Side-chain swaps in a minibinder against TonB

A glutamine on a loop of TonB, with a tyrosine on one side and an arginine on the other, marked one end of the site studied here. From there the site ran across a sheet of strands bearing both hydrophobic and positively charged side chains. The target was the energy transducer TonB from Hymenobacter, possibly a single domain of it, and the binder was an 89-residue miniprotein. Every structure and binding effect described here was a computational prediction, not a measurement.

Target sequence: MRPHFTGGDAALISYMTKNMHYPDGARQLKVTGKVYIRFILSAAGRITDASVVRGPGGGLNEEALRLVWLMPPWQPGYQRGQAVRVVCTMPIEFQL

Starting binder sequence: SSKDLREEAKKEIEEFLEEALEKGEDGWEDFAVAVKLLVVDNSRSSEDLEAVKEILEDVRKELKKMGLNIEFNLWKDGKGEPWLNVLLD

Here is the predicted structure of the unmutated complex.
């Protein structure tokens, strides 16, 4: 069973909309694009590791990391009824 | 063509799998990122994603024969973004 952001996909979208800060420097220079974050969800549904795999820079990579680290706990992933670690890779898109 | 994409996906996943087996525990994090970015994100149709699911199921079965309980969940979210979750017991 895959992990779920608490409240589901709609709650994840709302979290991003409410918490994303477009960095002033990136906005001024019109830097846009997707930041790809690899993160690990623990058996408790907590983010224990997060890093940028790929991104446009300009401050967007750092903002994407901040968004991931501030996430509330997820519903964990399960194998055979046991909570397990899950590796996830997620794009966070910045558009003007 | 879809046959070309399936054969390419299989070859790439097998290469990433070999690297993960050499690295051990930490290699599965690298496997997850590589398959997501280089195979899953390059899938252009539901047929492509189904082929990737079949390849990953074959991988799961082979890993189970080796005593490794690693599972894969490939799914699309509400925006159509494909996700790969790699479950590590």
């Amino acid at each position: 069973m895959r992990p779920h952001f608490t409240g589901g996909d709609a709650a994840l979208i709302s979290y991003m909309t409410k918490n994303m800060h477009y960095p002033d420097g990136a906005r001024q220079l019109k830097v846009t694009g997707k930041v790809y974050i690899r993160f690990i969800l623990s058996a408790a549904g907590r983010i224990t590791d997060a890093s940028v795999v790929r991104g446009p820079g300009g401050g967007l990579n750092e903002e994407a990391l901040r968004l991931v680290w501030l996430m509330p706990p997820w519903q964990p992933g399960y194998q055979r009824g046991q909570a397990v670690r899950v590796v996830c890779t997620m794009p966070i898109e910045f558009q003007l | 063509s879809s046959k070309d994409l399936r054969e390419e996906a299989k070859k790439e996943i097998e290469e990433f799998l070999e690297e993960a087996l050499e690295k051990g525990e930490d290699g599965w994090e690298d496997f997850a990122v590589a398959v997501k970015l280089l195979v899953v994100d390059n899938s252009r149709s539901s047929e492509d994603l189904e082929a990737v699911k079949e390849i990953l199921e074959d991988v799961r079965k082979e890993l189970k024969k080796m005593g490794l309980n690693i599972e894969f969940n490939l799914w699309k979210d509400g925006k159509g973004e494909p996700w790969l979750n790699v479950l590590l017991d």

At the start, the binder's second helix lay across the target's Tyr36, Arg38, Val53 and Thr89. The binder's second strand paired with the target's backbone around Val87, while its first strand reached the target's Arg2 and the loop glutamine, Gln79. Each candidate carried one or more swaps in the binder and was compared with the template, meaning the best design up to that point.

The first candidate, D4F, left predicted affinity about unchanged. Position 4 lay in the binder's first helix, where neither aspartate nor phenylalanine made steady contact with the target. Small gains along the second helix brought no clear benefit, and the starting design remained the template.

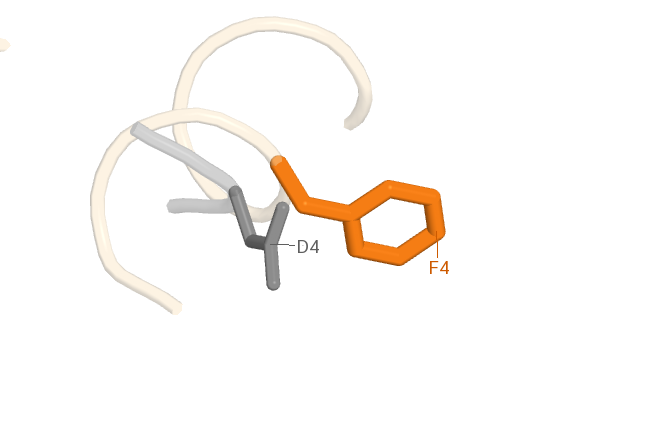
D4F, with no target residue near enough to draw; in the close-ups, old side chains are gray, new ones orange and target residues blue. Only one of the repeated predictions is pictured each time, with dashes for its possible hydrogen bonds; only those that persist from model to model count as bonds in the text.

With N73A, G78D and L87E together, predicted binding was far weaker, and the complex could not be modelled with confidence. In the template, the binder's Asn73 had rested against the target's Arg2, and its Gly78 had made a backbone hydrogen bond to the target's Asp9. The binder's Leu87 had nestled among the target's Gln79, Val84 and Val86. Placing an acid near Asp9 or against those valines could each have been costly, but no single swap could be blamed.

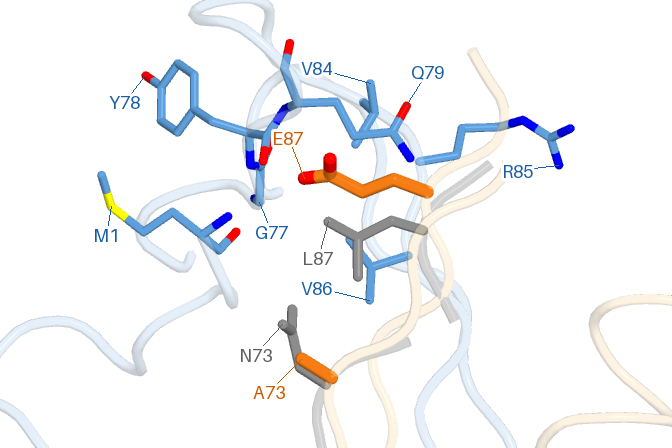
L87E and N73A overlaid on the template's pose, with the target's Met1, Gly77, Tyr78, Gln79, Val84, Arg85 and Val86.

E71S increased predicted affinity. On the binder's first strand, glutamate had merely leaned on the target's Gln79, whereas the short serine formed a hydrogen bond with it. The binder's Leu84 also gained backbone hydrogen bonding to the target's Thr89, extending the strand pairing, and the binder's Lys36 bonded to the same threonine. The smaller side chain may have let the strands settle closer together. This candidate became the template.

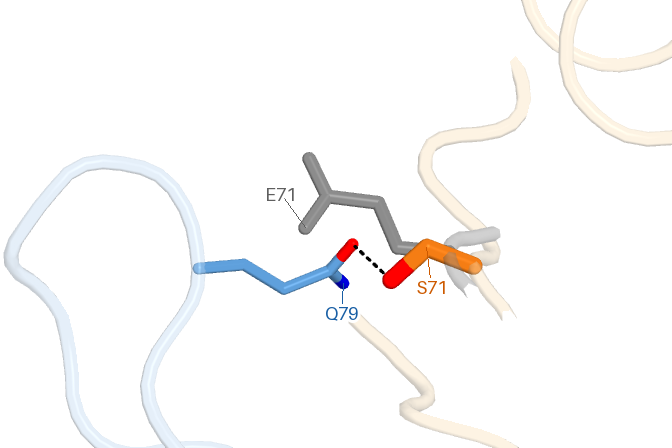
E71S beside the target's Gln79.

Predicted affinity fell sharply with L87N, which yielded no reliable pose. Asparagine is close to leucine in size, but its amide is polar. Against the target's Val84 and Val86 it would probably have given up water without finding a hydrogen-bond partner in return.

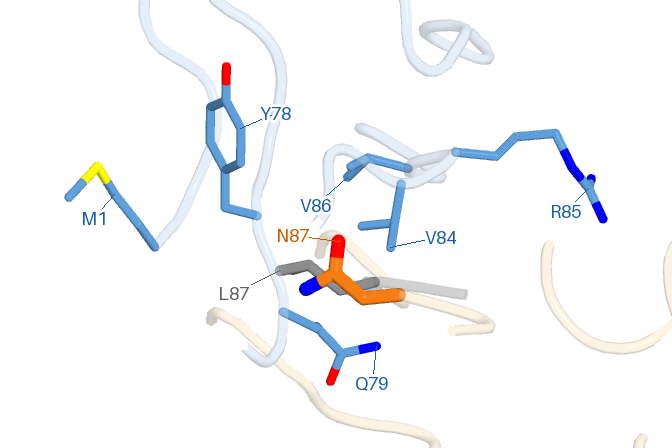
L87N overlaid on the template's pose, near the target's Met1, Tyr78, Gln79, Val84, Arg85 and Val86.

W75E made predicted binding much weaker and left the binder's placement uncertain. Trp75, on the binder's first strand, had packed against the target's Arg2. Glutamate might seem a natural partner for arginine, but a broad aromatic ring offers a surface on which the arginine can lie. Losing that surface, or the ring's support for the binder's own fold, may have outweighed any charge attraction.

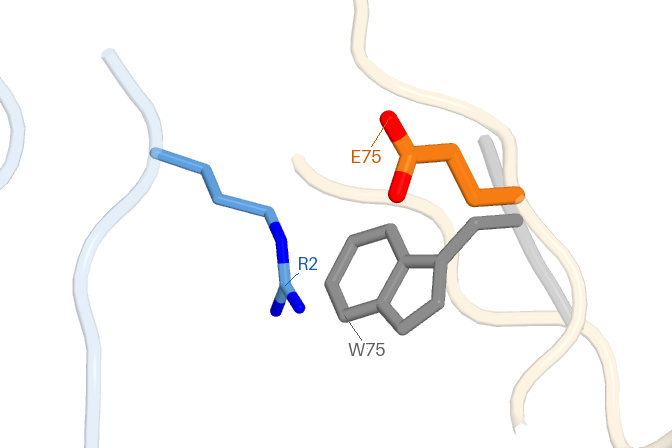
W75E next to the target's Arg2.

For V86L, the result was a large decrease in predicted affinity. The new leucine on the binder's second strand kept the backbone hydrogen bond to the target's Val87 and even added packing against it. Farther along, however, the binder's Leu84 lost its bonds to the target's Thr89, and the binder's Lys36 shifted its bond to that threonine's backbone. Valine favors strands, and the longer leucine may have pushed the pairing out of shape.

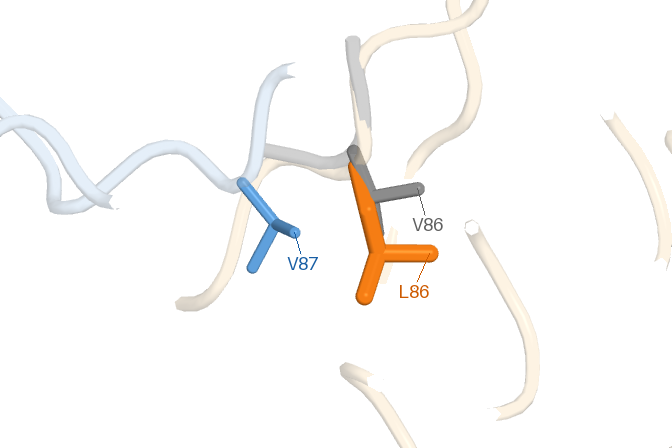
V86L facing the target's Val87.

The candidate combining E29R, V33E and K79M had far weaker predicted binding, with no dependable model of the complex. On the binder's second helix, Glu29 had formed a salt bridge with the target's Arg38, and Val33 had packed against the target's Arg38 and Val53. The binder's Lys79, in a loop, had only grazed the target's Glu93. Setting arginine against arginine and putting a charge on a hydrophobic contact were both plausible causes, though their effects could not be separated.

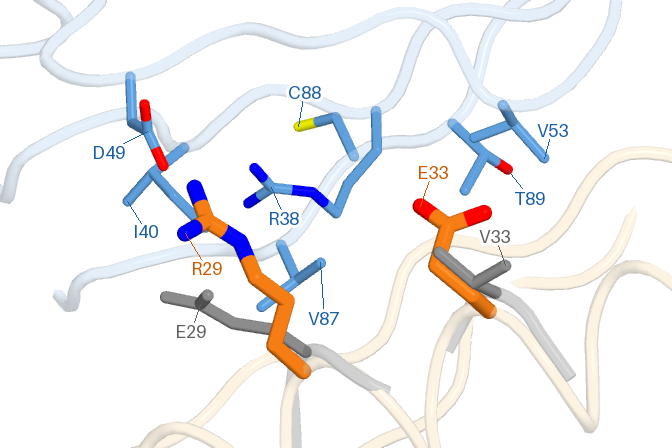
E29R and V33E overlaid on the template's pose, with the target's Arg38, Ile40, Asp49, Val53, Val87, Cys88 and Thr89.

L87G greatly decreased predicted affinity, and no convincing pose emerged. Glycine removed the side chain that had covered the target's Val84 and Val86, and it also tends to loosen a strand. Together with the asparagine result, this suggested that the position needed nonpolar bulk.

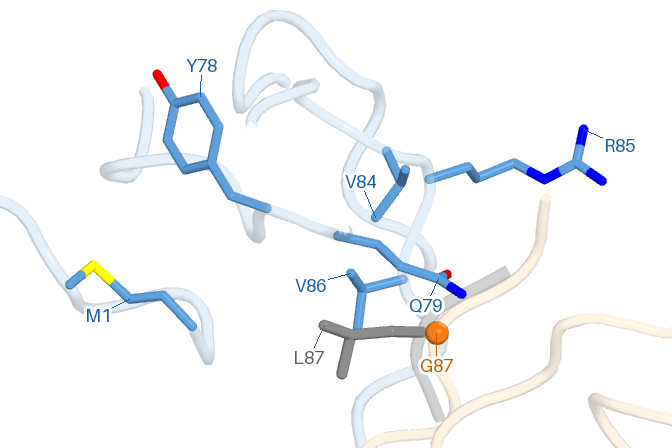
L87G among the target's Met1, Tyr78, Gln79, Val84, Arg85 and Val86.

Predicted binding became far stronger with K36L. Lysine on the binder's second helix had packed on the target's Tyr36 and Thr89 and hydrogen-bonded to the threonine. Leucine gave up that bond but kept the packing, and the binder's Leu87 now also reached the target's Arg2. Leucine probably covered the aromatic ring and the threonine's methyl group without the cost of partly burying a charge. The swap was carried forward alongside E71S.

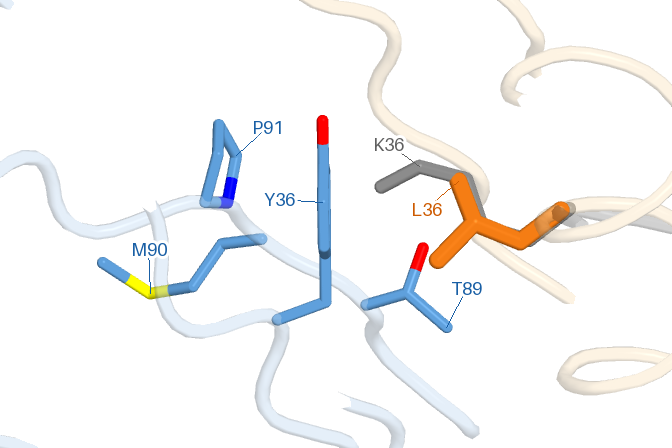
K36L with the target's Tyr36, Thr89, Met90 and Pro91.

E29N made no appreciable difference to predicted affinity. The binder's salt bridge to the target's Arg38 became a hydrogen bond, and contact with the target's Ile40 was lost. The neutral amide also removed a negative charge from near the target's Asp49, so losses and gains may have cancelled. The template kept its glutamate.

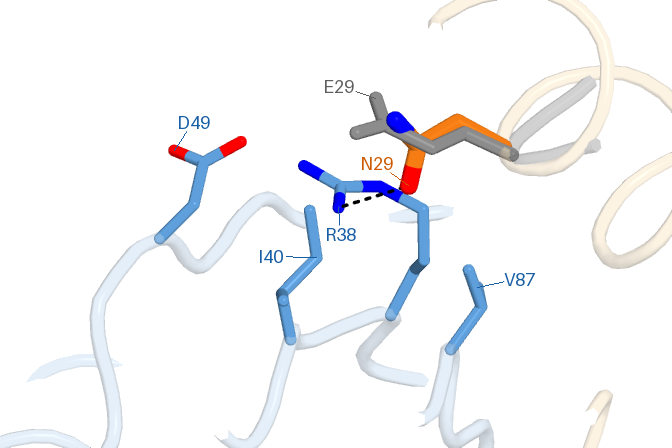
E29N with the target's Arg38, Ile40, Asp49 and Val87.

V40W weakened predicted binding. Valine on the binder's second helix had packed on the target's Tyr36. Tryptophan did so too, while adding a hydrogen bond to it and contact with the target's Arg54, but the binder's Leu87 lost touch with the target's Arg2. The bulky ring may have tilted the binder, so that a richer local contact came at the expense of the overall fit.

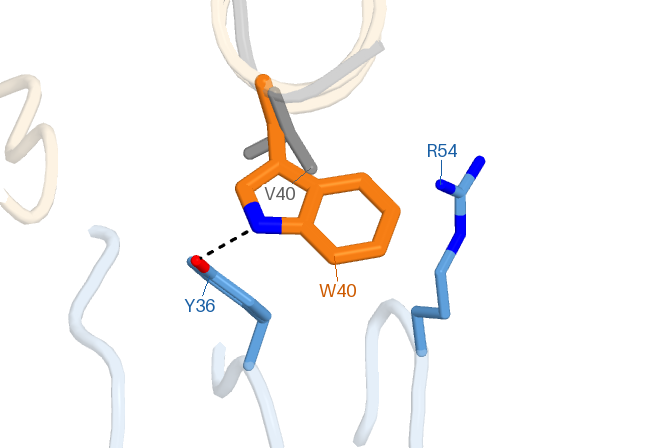
V40W beside the target's Tyr36 and Arg54.

After E19K, predicted affinity held steady. This charge reversal lay in the binder's first helix, where neither side chain had a lasting contact with the target, and it was not kept.

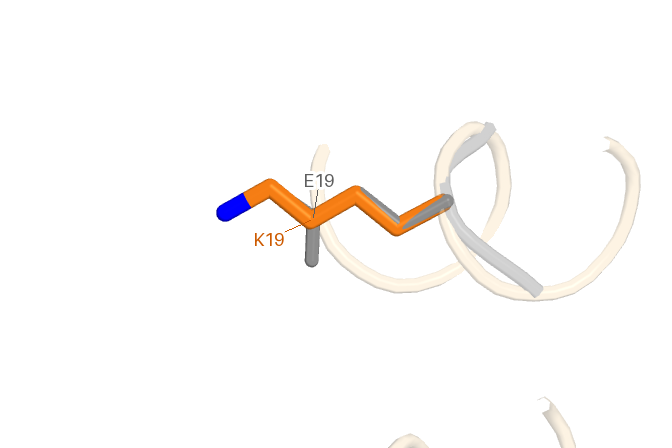
E19K, with no target residue close enough to be shown.

Predicted binding was also about the same with L36M. Methionine still packed on the target's Thr89 but no longer on its Tyr36, and the binder's Glu81 lost a hydrogen bond to that tyrosine. Since either uncharged side chain served, the earlier gain here probably owed more to replacing lysine with something hydrophobic than to leucine's exact shape. Leucine stayed in the template.

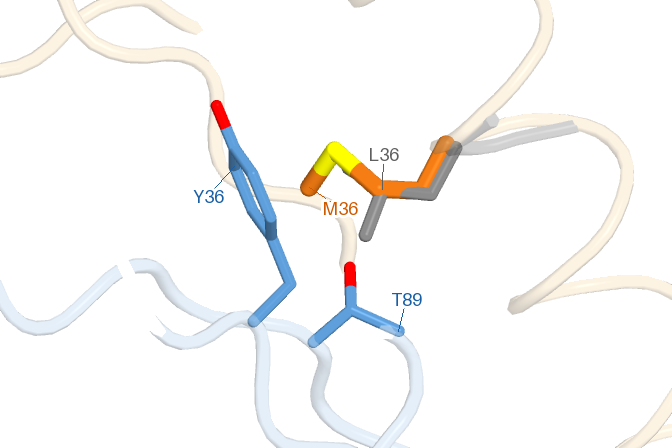
L36M against the target's Tyr36 and Thr89.

Together, L5F, E29N and E81D increased predicted affinity. Position 5, in the binder's first helix, had no steady target contact before or after, and the binder's Asn29 again hydrogen-bonded to the target's Arg38. On the binder's second strand, Asp81 preserved the salt bridge to the target's Lys34 and the packing on its Pro91, but lost the bond to its Tyr36 and sat near its like-charged Glu93. Elsewhere, the binder's Leu37 gained contact with the target's Arg54, and the binder's Asp89 paired with the target's Arg80. These mixed changes did not clearly explain the gain, and no one swap could be credited. All three entered the template.

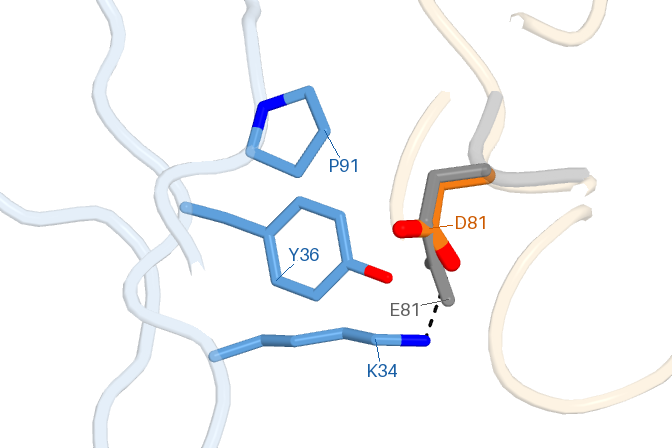
E81D with the target's Lys34, Tyr36 and Pro91.

L87M produced no clear change in predicted affinity. Methionine kept the packing on the target's Arg2, Gln79, Val84 and Val86 and extended to its Met1, Gly77 and Tyr78. In exchange, the binder lost backbone hydrogen bonding to Gln79 and the salt bridge to Arg80. The result fitted a need for a sizeable nonpolar side chain here, and leucine was retained.

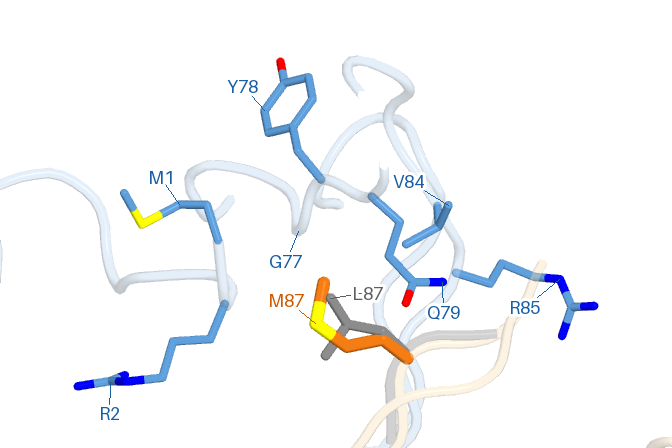
L87M with the target's Met1, Arg2, Gly77, Tyr78, Gln79, Val84 and Arg85.

The reverse swap N29E left predicted binding essentially level. Glutamate restored the salt bridge to the target's Arg38 and the packing on its Ile40, along with the close approach to its Asp49, while contacts with its Arg54 and Arg80 disappeared. Asparagine stayed, but it evidently had not been needed for the three-swap gain.

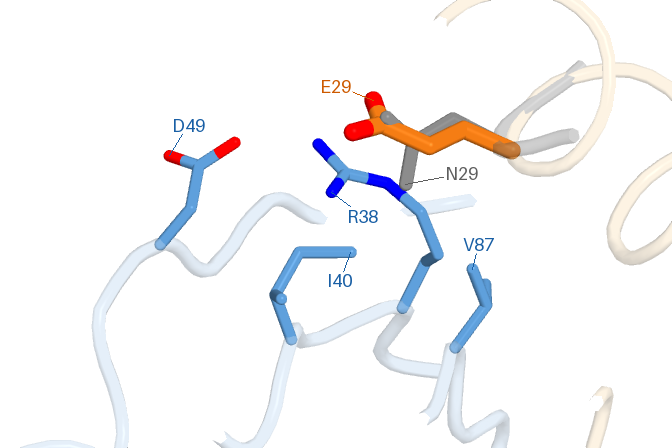
N29E near the target's Arg38, Ile40, Asp49 and Val87.

A steep drop in predicted affinity followed L37I, I70L and S71P, and the binder had no well-defined position on the target. The binder's Leu37 had packed on the target's Val53 and Arg54, its Ile70 had just brushed the target's Gln79, and its Ser71 had hydrogen-bonded to that glutamine. Proline lacks both the hydroxyl and the backbone NH, and it often disrupts strands. That made it a likely suspect, but the other swaps could also have contributed.

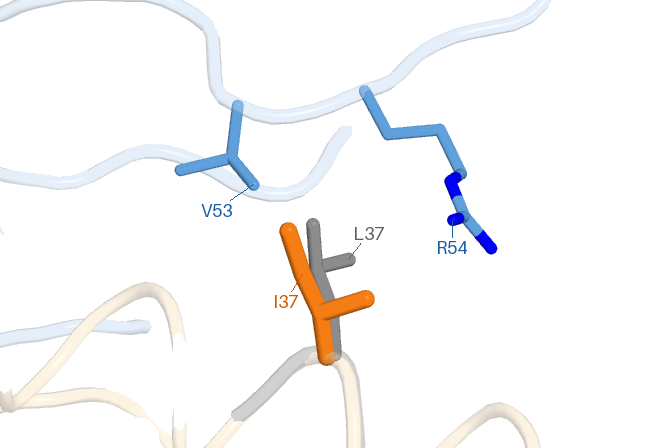
L37I overlaid on the template's pose, with the target's Val53 and Arg54.

With E25K, predicted affinity was roughly unchanged. Glutamate on the binder's second helix had formed a salt bridge with the target's Arg85, whereas lysine made no steady contact. The pair was probably exposed to water and worth little, and the template stood.

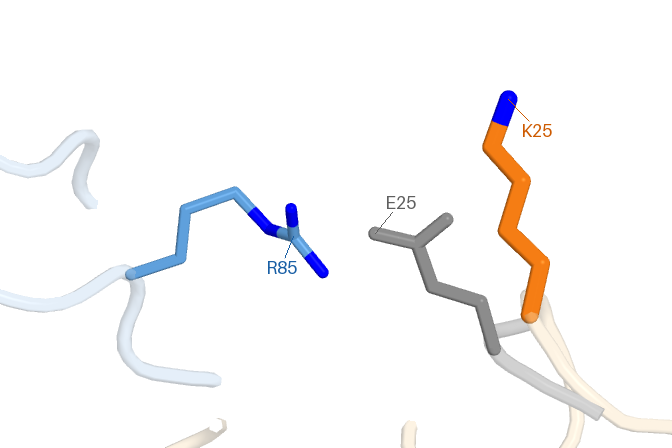
E25K near the target's Arg85.

The best design overall carried L5F, E29N, K36L, E71S and E81D. Its predicted binding was far stronger than that of the start, and its interface was modelled with confidence.

Final binder sequence: SSKDFREEAKKEIEEFLEEALEKGEDGWNDFAVAVLLLVVDNSRSSEDLEAVKEILEDVRKELKKMGLNISFNLWKDGKGDPWLNVLLD

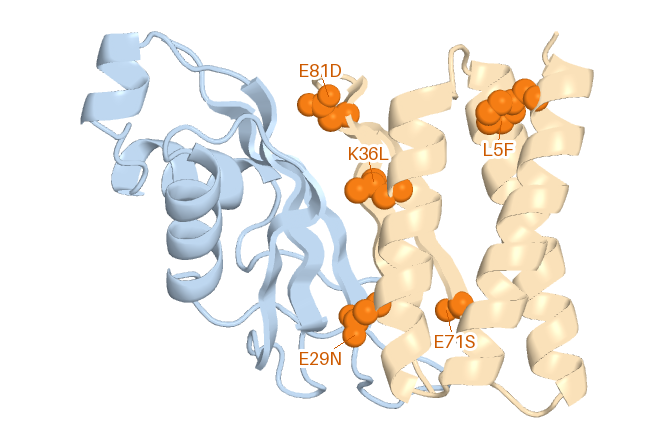
The whole final complex, with the target in pale blue, the binder in pale orange and side chains that differ from the start as orange spheres.

Against this target, the predictions favored a binder strand paired with the target's backbone from Arg85 to Thr89, with valine rather than leucine at binder position 86. They favored leucine or methionine at binder position 87, over the target's Val84 and Val86, and the same choice at position 36, by the target's Thr89 and Tyr36. A small serine at binder position 71 suited the target's Gln79, and tryptophan at position 75 suited its Arg2. Either glutamate or asparagine served at binder position 29, opposite the target's Arg38, while the salt bridge from position 25 appeared dispensable.

The predictions argued against a polar or absent side chain at binder position 87, lysine at 36, glutamate at 75 and a bulky ring at 40. Hydrophobic residues at binder positions 33 and 37, over the target's Val53, looked sensible to keep, although neither was changed on its own. Added contacts appeared to help only when the strand pairing and the surrounding fit were preserved.